The target is an acyl carrier protein from Streptomyces.

Target sequence: MSHDLVKDLVVRTAADVLGVRPEDVAQAGDLTEFSTYTSFRALDIVESLEQHLGVEVDAPDLIPHNLRRIDALCRMFRPRAESGPAQMPKEPHGV

Starting antibody Fv, with heavy (H:) and light (L:) chains each numbered sequentially: VH: QVQLVQSGAEVKKPGSSVKVSCKASGYTFSSRVLHWVRQAPGQGLEWIGYILLLFGKIEYNQKFKDKATITADESTNTAYMELSSLRSEDTAVYYCARGSGRFSYWGQGTLVTVSS VL: DIQMTQSPSTLSASVGDRVTITCSASSSIFNVHWYQQKPGKAPKLLIYTTSNLASGVPARFSGSGSGTEFTLTISSLQPDDFATYYCHQYNEPTWTFGQGTKVEVK

This is the structural model for those sequences.
Amino acid sequence: MSHDLVKDLVVRTAADVLGVRPEDVAQAGDLTEFSTYTSFRALDIVESLEQHLGVEVDAPDLIPHNLRRIDALCRMFRPRAESGPAQMPKEPHGV
Amino acid sequence: QVQLVQSGAEVKKPGSSVKVSCKASGYTFSSRVLHWVRQAPGQGLEWIGYILLLFGKIEYNQKFKDKATITADESTNTAYMELSSLRSEDTAVYYCARGSGRFSYWGQGTLVTVSS
Amino acid sequence: DIQMTQSPSTLSASVGDRVTITCSASSSIFNVHWYQQKPGKAPKLLIYTTSNLASGVPARFSGSGSGTEFTLTISSLQPDDFATYYCHQYNEPTWTFGQGTKVEVK
């Protein structure tokens, strides 16, 4: 899935869970702008994306900042096959 | 693989209490929502409540707020639901389930029978 | 609380039939989930967020709807599909299930 397709999936999934239009989600800086946003629905967006993509997000990434922003959600779901995210304790500096 | 393994069947007298356990494995226990749902014999499903340790949240269906107490032990990855003041109408299979807005993973169920 | 009413309560069908189950909400809601349950087993998530198939669910299942009316469709019923189906809605703090639709062999 290309980077553009990941953003489209994230936007559409968030819109479906929040009961809002995809174009409004695409323009939002922060999902807490929507009155339907709750911590419960934030996790529902993540779990829906996990099910679509066949992955499970690492627990340290499940923090309020990462759950409420489209760009953060996109970063969490990029395919590992591109580069593989470095785990913090394994790779303290870029080589 | 995500697994939810529940404690065994219980037979209880009216007025007593029971504590059902749900041991989670295959994921970080604190990071996901865990629900309790019951099903009386031959009946449909009733949502009891959930626990979400990530945000320090426990919520109950109003019907069960004076009946059920949901707790968890992170050190053992185990959720608990205690039912108090048991009555015959509390006879049901009690399920734990993982998922935020949907029940993606289910325990095998725990039959609680309340009889005089 | 939002009431979820399923129709029909029981449906007799044959292998190969197109089966449609409806779920009506007492007020407008965002989405429903559908579960399949066989006797003696825990329910299994079938469709989430109205129209998305859960992992491992065959393509003959589909869901649709909005507002107060939602449907689950099985395009060509198979022997494995004889079961009870539940719709489920959530809005914090209200979570309710439909009363169930039993699909049984004709």

All structures and binding changes here are computed predictions, not measurements.

With H:S100N, L:N91P and L:E92H, is binding to the target tightened or loosened? Loosened a great deal, the model predicts. In CDR-H3, H:Ser100 hydrogen-bonds to the target's Asp44 and Glu47 (target residues carry no prefix). Asparagine bonds to the Leu43 backbone but keeps only the backbone link to Glu47, and H:Arg32 loses its salt bridge to Glu47. In CDR-L3, proline gives up L:Asn91's hydrogen bond to Arg41, while position 92 goes from grazing Thr38 to no lasting contact. The blame can't be divided, and the starting design remains the current lead.

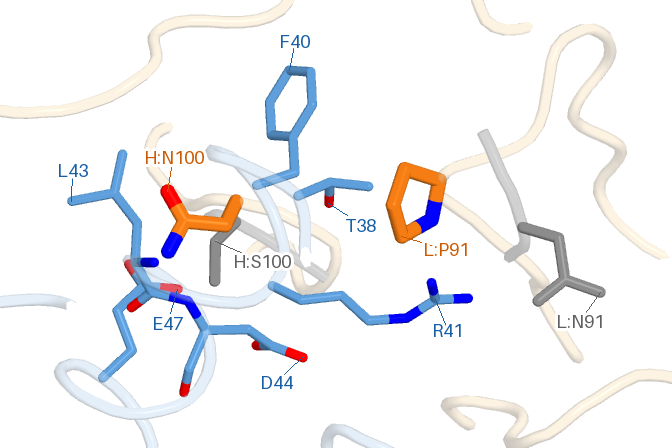
H:S100N and L:N91P near Arg41, Asp44 and Glu47, with old side chains gray, new ones orange and target residues blue. These views use one predicted model apiece and draw its polar contacts as dashes; the text counts only contacts that most of the models share.

Do H:L54V, H:G101F and L:Y48L improve complementarity at the interface? No, predicted binding worsens. Phenylalanine at H:101 gains contact with Phe40, Arg41 and Asp44, but valine in CDR-H2 loses a faint touch on Leu62. Framework residue L:Tyr48 lay against Ser48 and Gln51 and hydrogen-bonded to His52, whereas leucine has no hydroxyl and hardly reaches the target. That loss may contribute, though it isn't tested alone.

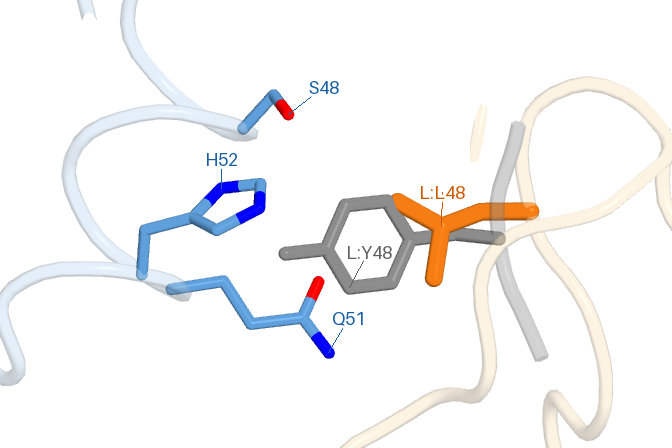
L:Y48L beside Ser48, Gln51 and His52.

Should H:S100N, H:R102K and L:N91D go into affinity maturation? No; they are predicted to undermine binding. Lysine preserves H:Arg102's salt bridge to Asp44 and hydrogen bond to Ser48, and L:Asp91 still bonds to Arg41, now through its backbone. H:Asn100 again lacks serine's side-chain bond to Glu47, making it a suspect shared with the first round.

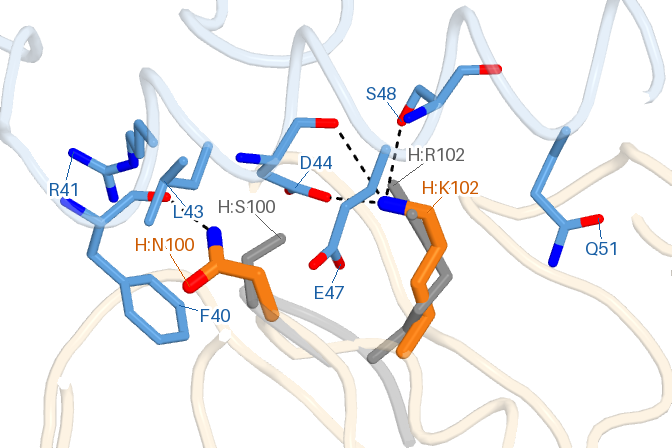
H:S100N and H:R102K with Phe40, Asp44, Glu47 and Ser48.

Is binding lower or higher after H:Y50F? Neither; the prediction is essentially the same. This CDR-H2 residue rests against Phe40 with or without its hydroxyl, which suggests the contact is mainly hydrophobic. The current lead keeps its tyrosine.

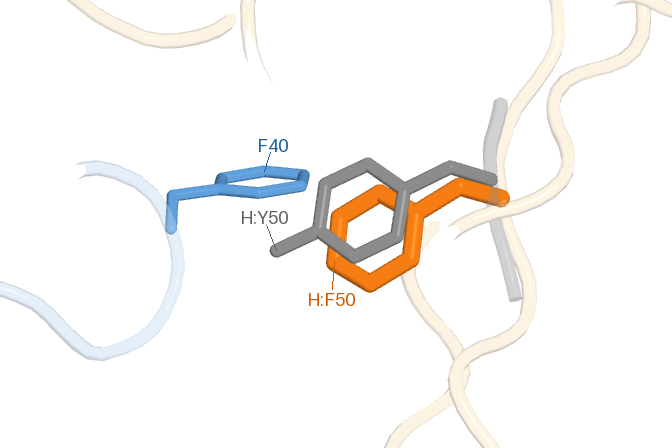
H:Y50F next to Phe40.

How would H:S100H change the binder's engagement with the target? It weakens modelled engagement. Histidine still touches Leu43 and Asp44, but serine's hydrogen bonds to the Asp44 backbone and the Glu47 side chain vanish, as does the H:Arg32 salt bridge to Glu47. The ring may be too bulky for a spot so close to the target's helix.

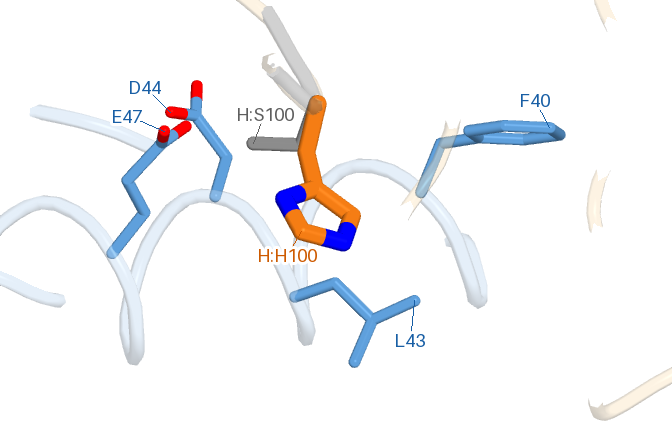
H:S100H among Phe40, Leu43, Asp44 and Glu47.

With H:S100Y, is binding tightened or loosened? Loosened, by the look of the prediction. Tyrosine spreads across Phe40, Leu43, Asp44 and Glu47, yet sacrifices the same hydrogen bonds and salt bridge as histidine. Touching more of the target evidently doesn't make up for them.

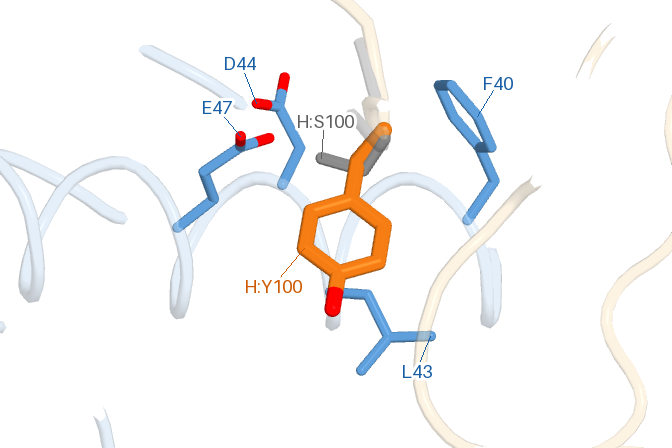
H:S100Y with Phe40, Leu43, Asp44 and Glu47.

Does H:V33P improve complementarity with the target? Yes, predicted binding improves. Valine in CDR-H1 contacted only Phe40, while proline meets Leu43 too. Its compact, nonpolar ring plausibly suits this hydrophobic pair and may also steady the loop. Although L:Phe30 slips away from Arg41, this design becomes the current lead.

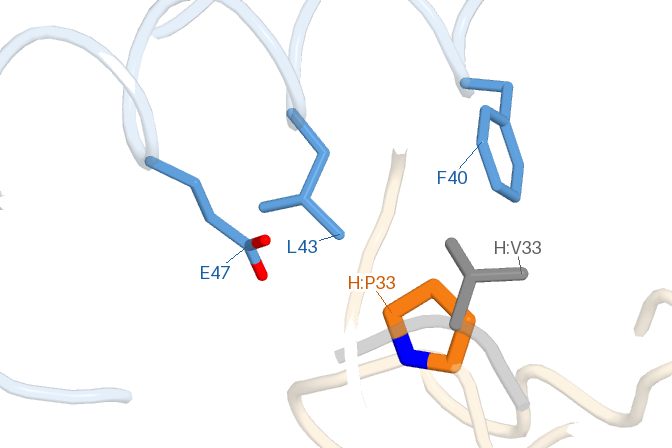
H:V33P near Phe40, Leu43 and Glu47.

Should H:S100M go into affinity maturation? No; in the model it undermines binding. Methionine lies along Phe40, Leu43, Asp44 and Glu47, but cannot replace the hydrogen bonds made by serine's hydroxyl. H:Pro33 also loses Phe40, and H:Arg32 loses a salt bridge to Glu56. Even a flexible side chain seems to crowd this spot.

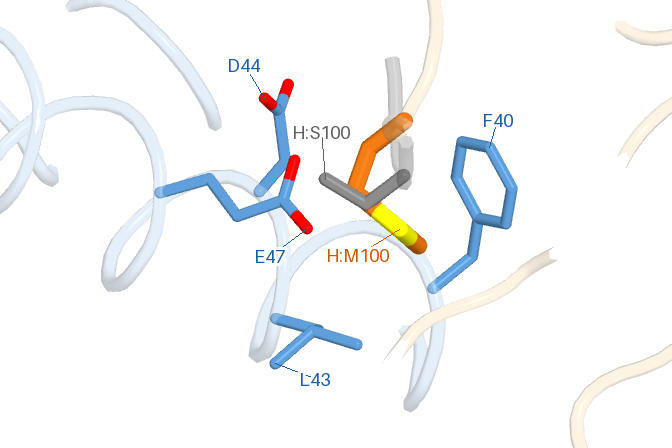
H:S100M alongside Phe40, Leu43, Asp44 and Glu47.

Is binding lower or higher after H:G99N? Neither, as far as the model can tell. This CDR-H3 glycine only brushes Phe40 and Glu47. Asparagine settles against Glu47, while H:Arg32 loses its bridge to Glu56. With no clear net gain, glycine stays.

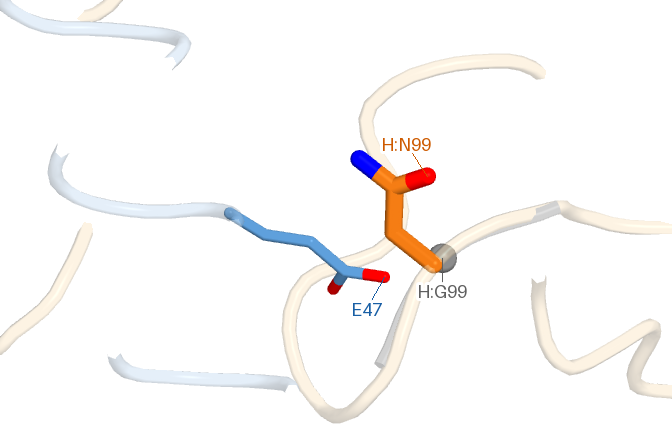
H:G99N beside Glu47.

How would H:G99D change engagement with the target? It weakens predicted engagement severely. The model finds no reliable placement for the complex, so there are no new contacts to read. Since the similarly sized asparagine was tolerated, charge is the likely cause: aspartate would put a carboxylate beside that of Glu47.

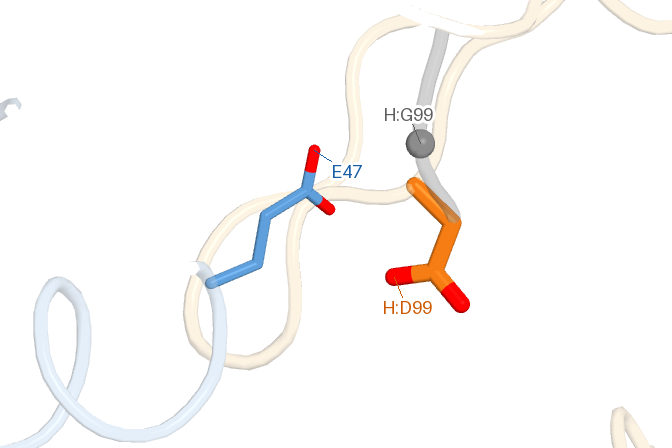
H:G99D near Glu47, with the variant laid onto the earlier design's pose.

With H:G101K, L:F30Y and L:Y48K, is binding tightened or loosened? Greatly loosened, according to the model. H:Lys101 gains a salt bridge to Asp44, but its neighbor H:Arg102 loses its packing against Ser48. In CDR-L1, L:Phe30 touched Leu18 and Gly19, whereas tyrosine holds no stable contact. L:Lys48 gives up the hydrogen bond to His52 and merely skims Gln51. No single swap can be blamed, but an attractive new charge pair doesn't rescue the set.

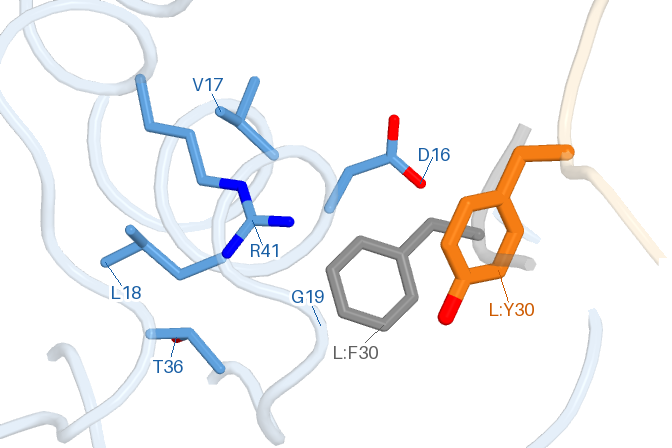
L:F30Y near Leu18, Gly19, Thr36 and Arg41.

Does H:Y50L improve complementarity at the interface? No, predicted binding is about unchanged. Leucine contacts Phe40 as tyrosine and phenylalanine did, so a hydrophobic side chain seems enough here, aromatic or not. Extra contacts elsewhere, including H:Phe55 with Leu43, bring no clear benefit, and the swap is left out.

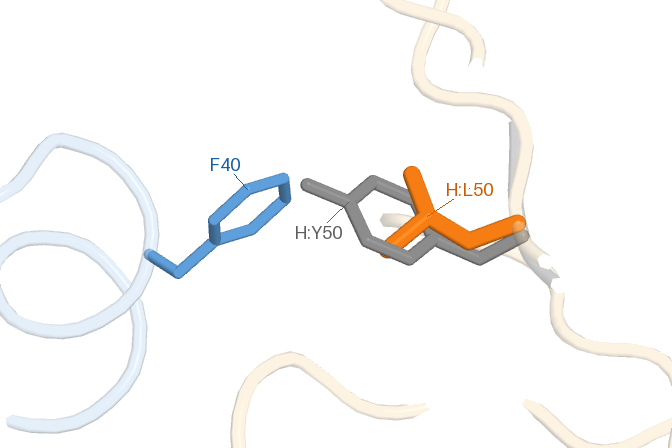
H:Y50L against Phe40.

Should L:F30V go into affinity maturation? Yes; it is predicted to boost binding. Valine trades phenylalanine's contacts at Leu18 and Gly19 for Thr36 and Arg41. Nearby, L:Thr49 meets Asp16, L:Asn52 hydrogen-bonds to it, and L:Tyr90 reaches Arg41, though H:Arg32 lets go of Glu56. The smaller side chain may let the light chain seat more snugly. This is now the current lead.

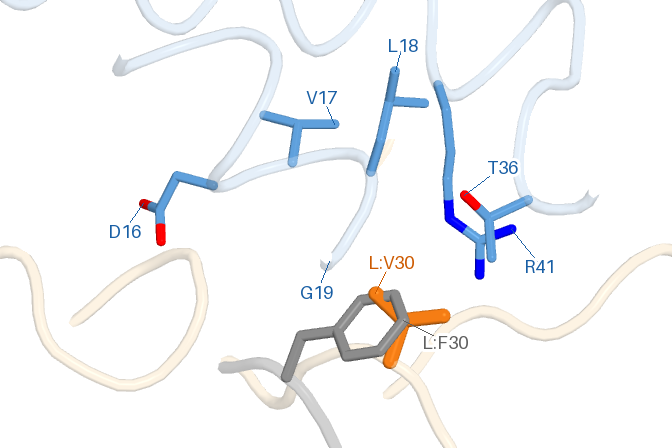
L:F30V with Leu18, Gly19, Thr36 and Arg41.

Is binding lower or higher after H:S100H on this new lead? Lower again, in the prediction. This time histidine keeps the hydrogen bonds to Glu47 and adds contact with Phe40, yet H:Arg32 still loses its salt bridge to Glu47. So serine's hydrogen bonds can't be the whole story, and bulk that disturbs neighboring contacts fits better.

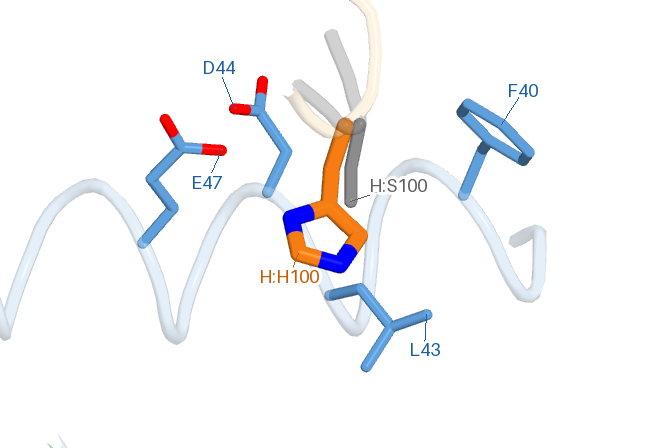
H:S100H in the updated design, near Phe40, Leu43, Asp44 and Glu47.

How would H:L52F, H:S100A and H:G101T change engagement with the target? They strengthen modelled engagement. Phenylalanine in CDR-H2 extends leucine's contact with Phe40 to Leu43. Alanine gives up the hydrogen bonds to Glu47 but nestles against Phe40, Leu43 and Asp44. Where glycine only grazed Asp44, threonine hydrogen-bonds to it through both backbone and side chain, and also touches Phe40 and Arg41.

The credit belongs to the set, which becomes the current lead. Still, it suggests that small size matters more than a hydroxyl at H:100.

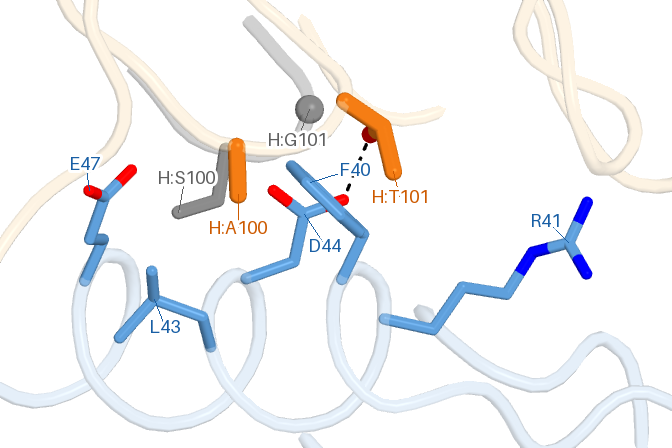
H:S100A and H:G101T with Phe40, Arg41, Leu43, Asp44 and Glu47.

With L:P93N, is binding tightened or loosened? Seemingly neither, in the model. This CDR-L3 proline has no persistent target contact, and asparagine only brushes Phe40, while L:Asn31 loses a hydrogen bond to the Asp16 backbone. The position looks peripheral, and proline stays.

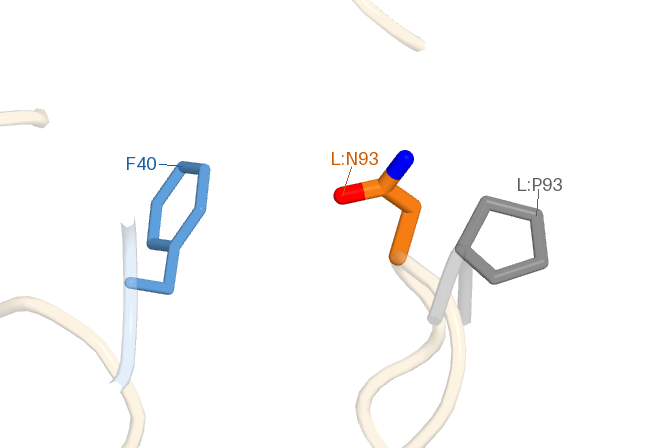
L:P93N near Phe40.

The best design overall carries H:V33P, H:L52F, H:S100A, H:G101T and L:F30V. It is predicted to bind far better than the start, with a confidently modelled interface.

Final sequence: VH: QVQLVQSGAEVKKPGSSVKVSCKASGYTFSSRPLHWVRQAPGQGLEWIGYIFLLFGKIEYNQKFKDKATITADESTNTAYMELSSLRSEDTAVYYCARGATRFSYWGQGTLVTVSS VL: DIQMTQSPSTLSASVGDRVTITCSASSSIVNVHWYQQKPGKAPKLLIYTTSNLASGVPARFSGSGSGTEFTLTISSLQPDDFATYYCHQYNEPTWTFGQGTKVEVK

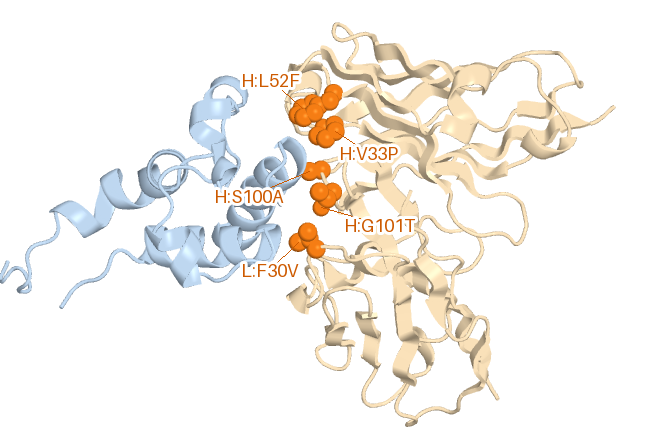
The whole final complex, with the target pale blue, the binder pale orange and the side chains changed from the start as orange spheres.

So what does this target want from a binder? The predictions favor nonpolar cover for Phe40 and Leu43. H:Pro33 and H:Phe52 reach both, while H:Tyr50, L:Tyr90 and L:Trp95 help surround Phe40. At H:50, tyrosine, phenylalanine and leucine serve about equally.

The acidic residues on the same helix call for positive charges and hydrogen-bond donors in the right places: H:Arg32 for Glu47 and Glu50, and H:Arg102 with H:Thr101 for Asp44. Beside them, H:100 should stay small, as serine or alanine. On the light chain, the predictions favor a compact valine at L:30, near Leu18, Thr36 and Arg41, while L:Asn31 and L:Asn52 supply hydrogen bonds around Asp16.

They argue against larger side chains at H:100 and a negative charge at H:99. Replacing L:Tyr48 or L:Asn91, or putting phenylalanine or lysine at H:101, also looks risky, though those swaps were only ever tried alongside others.